# A nanobody interface on a bacterial universal stress protein

A phenylalanine on a loop of the target, a bacterial universal stress protein, was the most distinctive residue of the site. The starting nanobody gathered framework and CDR side chains around its ring, while CDR2 reached across to a neighbouring strand and helix. All structures and outcomes described here were computed, so each verdict reflects how a modelled interface was rated, with no experiment behind it.

Target sequence: MQEEGFKKILFPTDFSVASDYALSYAVSMVKRFRAKLFLLHVIDSTYDVSGFYIPHISTEKLQQEMEDSAEDMLKKMSGKIPRSITARESAVKTGIPHKAIIKFAKDKGIDMIIMGTHGKAGVDHFFFGSTTERVLKQADCPVLTIRPPKDMLVKRRA

Starting nanobody: QVQLQESGGGLVQAGGSLRLSCAASGRTFDIRSMAWFRQTPGKEREFVAAIFWGYNFRLYADSVKGRLTISRGNAKNTVSLQMNVLKPDDTAVYYCAAKASSRGESYIYWGQGTQVTVSS

In silico complex, binder last:
Amino acid sequence: MQEEGFKKILFPTDFSVASDYALSYAVSMVKRFRAKLFLLHVIDSTYDVSGFYIPHISTEKLQQEMEDSAEDMLKKMSGKIPRSITARESAVKTGIPHKAIIKFAKDKGIDMIIMGTHGKAGVDHFFFGSTTERVLKQADCPVLTIRPPKDMLVKRRA
Amino acid sequence: QVQLQESGGGLVQAGGSLRLSCAASGRTFDIRSMAWFRQTPGKEREFVAAIFWGYNFRLYADSVKGRLTISRGNAKNTVSLQMNVLKPDDTAVYYCAAKASSRGESYIYWGQGTQVTVSS
């Protein structure tokens, strides 16, 4: 049996501390397999994408500004990745996070998804984030989940 | 439930500066954006500025661009509004608002307001 190679690795990020921690593992795997790295951020369409009512600003223009900001944040994250990893691509999508991640993976022929187990909501150490859980159940490729150390978890407010 | 408390209002002469602050308490993990609105008697509430937490994205009404700046405050879940080169037309009650999302639904919470008065 020939060893399966991973040539296209997807790293979805929500810019959380847990996701930042997971990025180093994605970089390591990209180096090990000499893969192309795909960075993805999904603007959650079920999340507060539209802001407050603002006269003279359309919902479409507000959405574009949010996409532009997300692209800047993803570009800054990409700047933290070693220059030796030259095969890389980034994208911002809007939609339901787990659905957008799975669709992107299919469209790009992704061989492996690497993501954190926790999202921005600061869920307890003992639970997967809802996006990660749904990706694990529905993805057509291997998924590597990275669990942050306990000391990185944000305490729940009373 | 999210509670909002404004502070920093008061009386200032035209050309002067004030800094408003708004602190959120309660179930603040769900807050996605915060904003300032203002209202003068007999007029509709007017948008001033907003900040979106996740993307550090800011919006301003055209009437205040270059004079007012919204930013995250020093304390967690706090926003501030730096108000420079104040004009008598800036006189209003300033309201803090927060937009929060829970289980796919969005809610807007309002503070009680703080009076800003700019004298000639």

Residues were numbered sequentially along each chain, without an antibody numbering scheme. The phenylalanine in question was target F52, distinct from the binder's own F52 in CDR2. Every substitution was made in the binder, and each candidate was built on, and compared with, the best design so far.

## CDR1 and the target loop

The first candidate carried S33I in CDR1, and predicted affinity rose. The serine had only grazed target F52, whereas isoleucine packed against both that ring and target D48. The larger hydrophobic side chain probably filled space that serine had left open. Nearby, binder W53 gained a backbone hydrogen bond to target Y47, binder K99 gained a hydrogen bond to target S50, and a backbone bond to target S69 passed from binder Y55 to N56. S33I was carried forward.

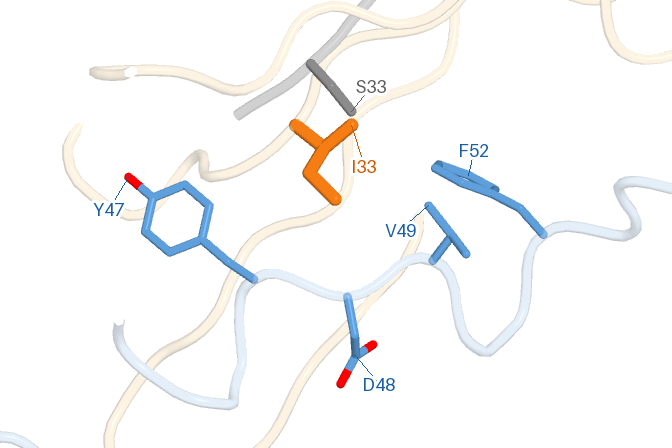
S33I is shown with the old side chain in gray, the new one in orange, and target Y47, D48, V49 and F52 in blue. Each close-up shows one of several predicted models, with close polar atoms joined by dashes; some don't hold up in repeat predictions, and the text doesn't count them.

With I33N at the same position, the candidate scored below the best design so far. No reliable binding pose emerged, so nothing could be said about what replaced the isoleucine's packing on target D48 and F52. A polar amide was plausibly a poor partner for the aromatic ring, as the serine seemed to have been. Isoleucine stayed.

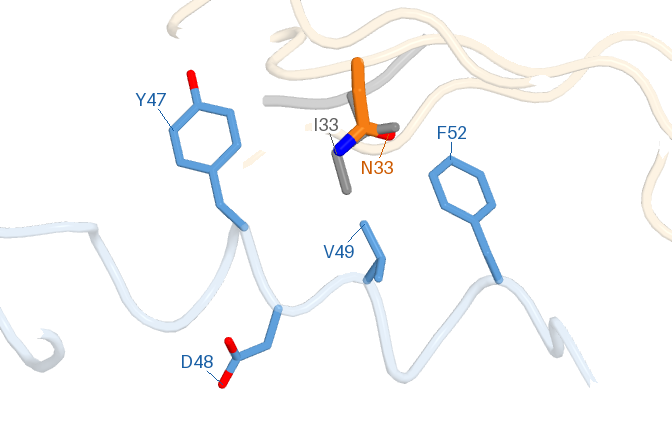
Binder position 33 is shown for I33N, beside target Y47, D48, V49 and F52.

## CDR2 along the strand and helix

F57Y and L59W were introduced together in CDR2, and predicted affinity fell. The nanobody settled into a different pose. Binder F57 had rested on target helix residues L62, E65 and M66, but the tyrosine hydrogen-bonded to target H41 and packed on H41, I43, M66, A70 and M73, much of the site that binder Y55 had occupied. Y55 lost its bond to H41 and its packing on M66, and lay against target D14. At binder position 59, leucine's contact with target I57 gave way to tryptophan packing on target V49, I54, L62 and E65.

A new salt bridge joined binder K65 to target E65, while binder I33 lost target D48. The added bulk apparently made new contacts at the expense of a better arrangement, though neither substitution could be blamed alone. Both were dropped.

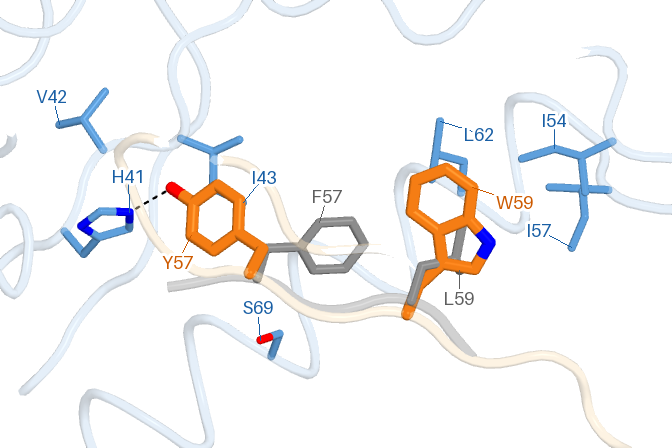
F57Y and L59W are shown with the old binder laid onto the new pose, among target H41, I43, I54, I57, L62 and S69.

The Y55R candidate scored below the best design so far. The tyrosine had hydrogen-bonded to target H41 and packed against H41, I43, Y47, M66 and A70, spanning strand, loop and helix. With arginine, the complex could not be placed with confidence. A largely hydrophobic pocket with a polar partner suits a ring tipped by a hydroxyl, and a flexible, charged chain probably could not fill it in the same way. Y55 was retained.

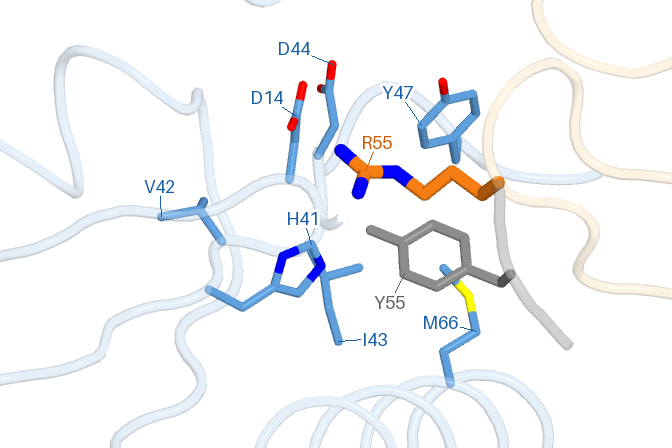
Y55R is shown near target D14, H41, I43, D44, Y47 and M66.

For the pair G54Q in CDR2 and A100T in CDR3, predicted affinity rose. The glycine had made only glancing contact with target M73. Glutamine hydrogen-bonded to the backbone of target D14, packed on target Y47 and bonded to that tyrosine through its own backbone. Binder position 100 had no persistent target contact as either alanine or threonine.

Binder R32 and Y55 gained backbone bonds to target Y47 and S69, respectively, while binder N56 lost its bond to S69, F57 left target M66 and S101 left target T46. The glutamine's reach offered the more visible explanation, but the substitutions were never tested apart. Both were carried forward.

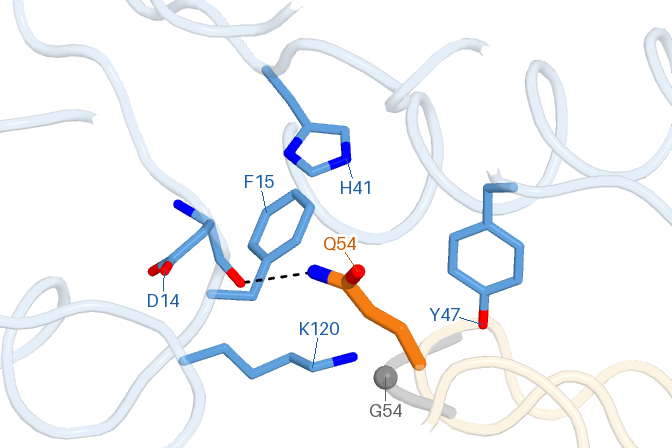
G54Q is shown with target D14, F15, H41, Y47 and K120.

## CDR3 and CDR2 on either side of the loop

When K99Q was made in CDR3, predicted affinity fell. Lysine had formed a salt bridge with target D48 and hydrogen bonds to the S50 side chain and the backbones of D48 and S50, while packing on target F52. Glutamine kept only the packing and the bond to the D48 backbone. Binder W53 and Q54 also lost their backbone bonds to target Y47. This acidic, oxygen-rich stretch of loop seemed to need a positive group able to donate several hydrogen bonds, and K99 stayed.

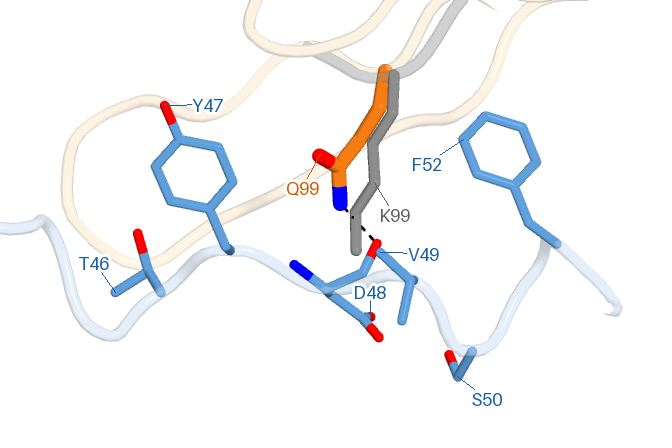
K99Q is shown against target T46, Y47, D48, V49, S50 and F52.

A candidate combining F57L in CDR2 with R103G in CDR3 scored above the best design so far. Leucine remained on the target helix, keeping E65 and exchanging L62 for M66. The arginine had only brushed target R134, whereas glycine made backbone hydrogen bonds to target D44 and R134. Removing a positive charge near another, and letting the backbone approach, may have helped, but the leucine could also have contributed. The two substitutions were kept together.

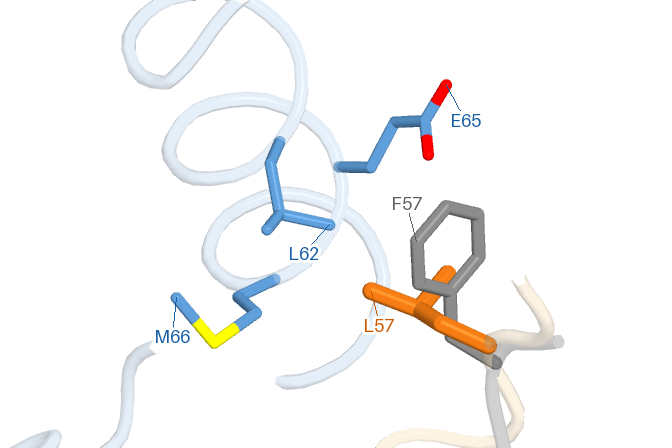
F57L is shown beside target L62, E65 and M66.

F52V in the binder's CDR2 lowered predicted affinity. The phenylalanine had bridged target Y47 and V49 in the loop and L62 and M66 in the helix, and valine reached only Y47. Binder R32 and W53 lost their backbone bonds to Y47, and binder I33 came away from target D48. Valine was probably too short to span this hydrophobic patch, and the phenylalanine was retained.

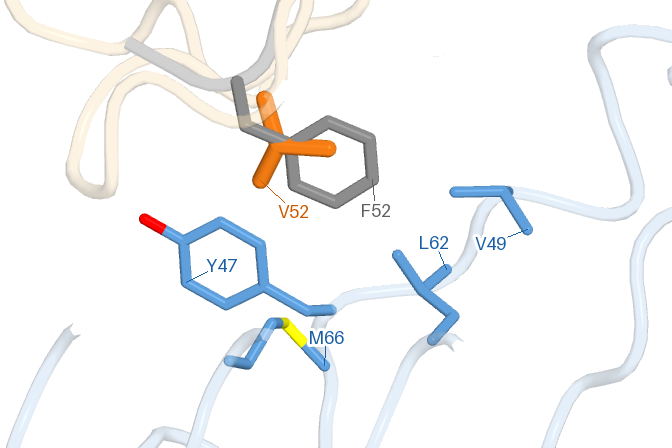
Binder F52V is shown among target Y47, V49, L62 and M66.

At the neighbouring CDR2 position, W53L raised predicted affinity. Tryptophan and leucine made the same backbone hydrogen bond to target Y47, so the contacts did not explain the gain. They suggested only that the large indole was dispensable at a position that engaged the target through its main chain. W53L was carried forward.

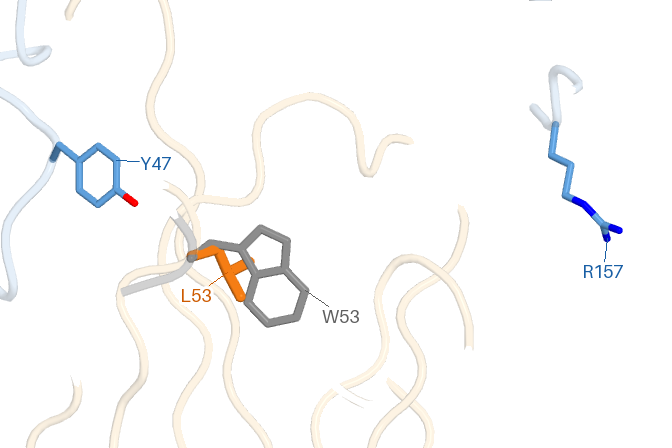
W53L is shown with target Y47 and R157.

The candidate with binder F52W scored far below the best design so far. Tryptophan kept the phenylalanine's packing on target Y47, V49 and L62 and added a hydrogen bond to the Y47 backbone, but it lost M66. Binder L53 and S101 both lost hydrogen bonds to Y47, and S101 no longer packed on it, although binder I33 and A35 gained contact with target F52. Taken with the valine result, this suggested a space closely fitted to phenylalanine, where a larger ring disturbed its neighbours. The substitution was discarded.

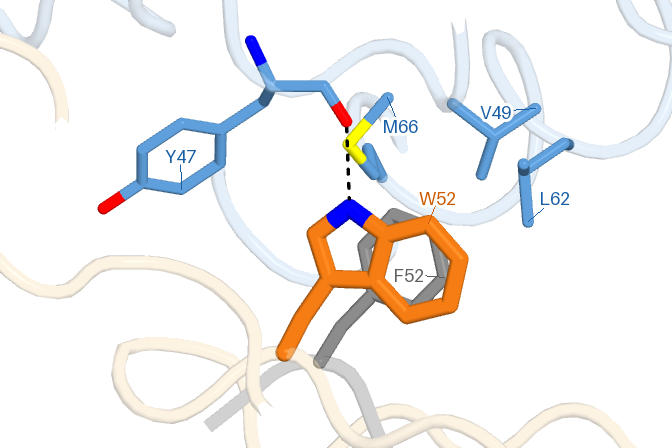
Binder F52W is shown with target Y47, V49, L62 and M66.

## Contacts around the loop's edges

With S106L in CDR3, predicted affinity fell steeply. Serine had packed on target T46, yet the larger leucine made only marginal contact with T46 and S50. Binder S101 lost its hydrogen bonds to target D44 and T46, and binder I33 left target Y47, packing on target F52 along with binder A35. The likely reading was that a small side chain let CDR3 lie close to this polar edge, whereas leucine pushed it out of place. S106 stayed.

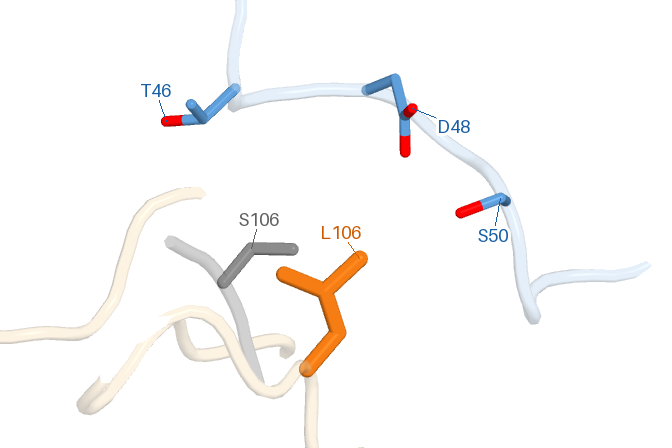
S106L is shown beside target T46, D48 and S50.

The I33L candidate, which changed CDR1 only by moving a side-chain branch, scored below the best design so far. Isoleucine by then packed on target Y47 and D48, while leucine lay on target F52 instead. Binder L57 gained target L62, but binder S101 lost its bond to the Y47 backbone, and binder G103 and G104 lost their backbone bonds to target D44. Since serine, asparagine and leucine each fared worse than isoleucine, the position seemed to depend on its particular branched shape as well as on hydrophobicity. I33 was kept.

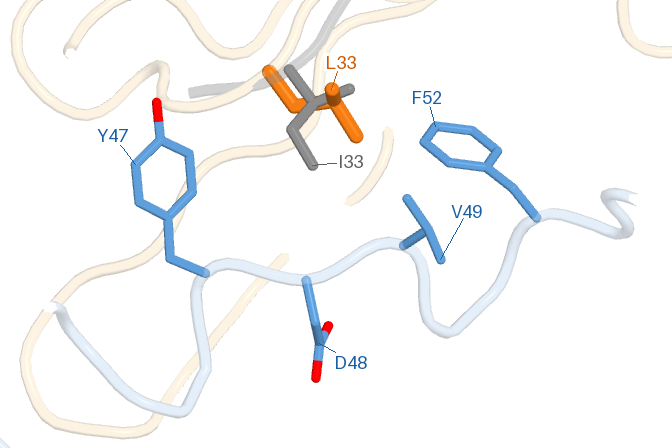
I33L is shown near target Y47, D48, V49 and F52.

Predicted affinity fell with G103Y in CDR3. Tyrosine packed on target S130 and R134, but the glycine's backbone bond to target D44 disappeared, as did that of binder G104. Binder S101 also let go of target Y47, while binder I33 and A35 gained packing on target F52. Neither arginine nor tyrosine had bonded to D44 from this position, which suggested that glycine's small size and flexibility allowed the close approach. The glycine remained.

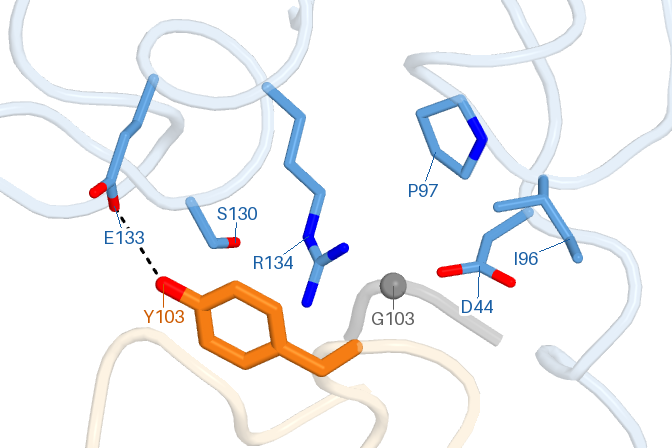
G103Y is shown among target D44, I96, P97, S130, E133 and R134.

A candidate bearing L59H in CDR2 scored below the best design so far. Histidine packed on target I57 and L62 just as leucine had, so the local contacts did not account for the result. Farther away, binder I33 lost target D48, and binder S101 lost its packing and hydrogen bond with target Y47. A polar ring may have matched the aliphatic surface less well, and L59 was retained.

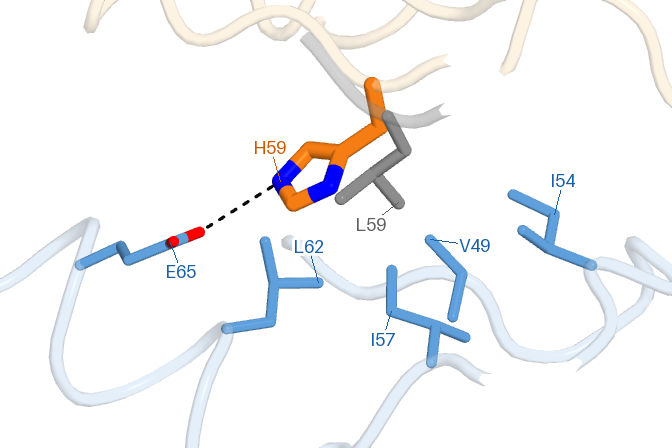
L59H is shown with target V49, I54, I57, L62 and E65.

Binder F52V was tried again, now alongside L53, and predicted affinity dropped sharply. In place of the phenylalanine's packing on target Y47, V49, L62 and M66, valine merely grazed L62 and M66. Binder R32 lost its backbone bond to Y47, and binder I33 moved from target Y47 and D48 to target F52. Binder Q54 gained a hydrogen bond to Y47, which did not compensate. Valine again appeared too small to link loop and helix, and it was not adopted.

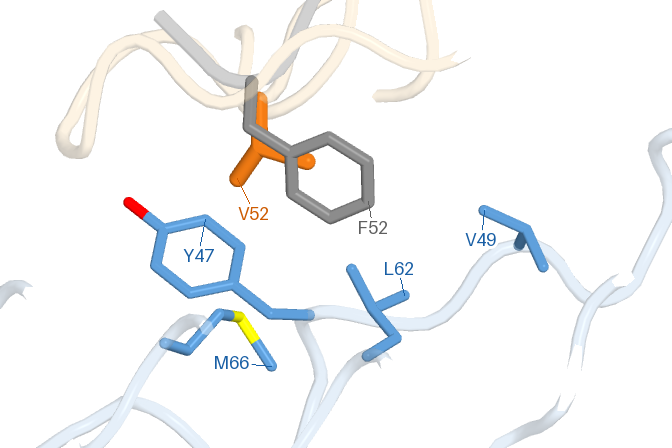
The repeated binder F52V substitution is shown beside target Y47, V49, L62 and M66.

## The assembled interface

The best design overall was the W53L candidate, which carried S33I, W53L, G54Q, F57L, A100T and R103G. Its predicted affinity was far above that of the starting nanobody, and its interface was modelled with confidence.

Final nanobody: QVQLQESGGGLVQAGGSLRLSCAASGRTFDIRIMAWFRQTPGKEREFVAAIFLQYNLRLYADSVKGRLTISRGNAKNTVSLQMNVLKPDDTAVYYCAAKTSSGGESYIYWGQGTQVTVSS

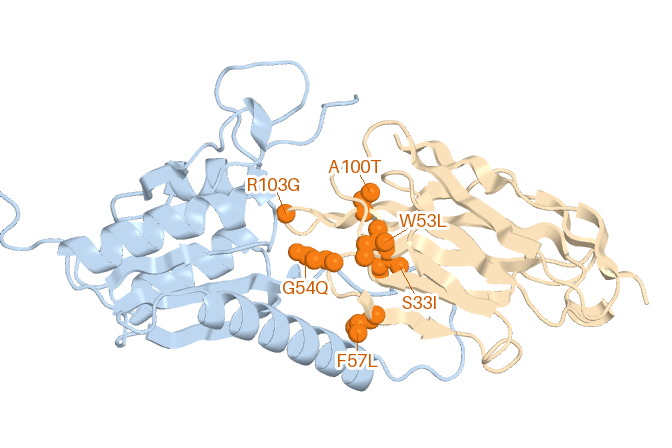
The whole final complex is shown with the target in pale blue, the binder in pale orange, and side chains that differ from the start as orange spheres.

## What the target asks of a binder

The predictions favored a binder that enclosed the target loop from T46 to I54. Target F52 was held by binder F37, A97, K99, I108 and W110, and target Y47 by binder R32, I33, F52, L53, Q54, Y55 and S101. Of the contacts tested, the preferred side chains were isoleucine at binder position 33, phenylalanine at 52 to bridge loop and helix, tyrosine at 55 for the pocket at target H41, and lysine at 99 to pair with target D48.

Around this core, the models favored leucine at binder positions 53 and 59, glycine at 103 beside target D44, and a small serine at 106. Glutamine at 54, leucine at 57 and threonine at 100 were supported only as members of paired substitutions.

The predictions argued against shrinking or enlarging binder F52, replacing I33 with a polar residue or even leucine, putting arginine at 55 or histidine at 59, neutralizing K99, and adding bulk at 103, at 106, or at 57 and 59 together. New packing did not pay in these models when it cost the hydrogen bonds to target D44 and Y47.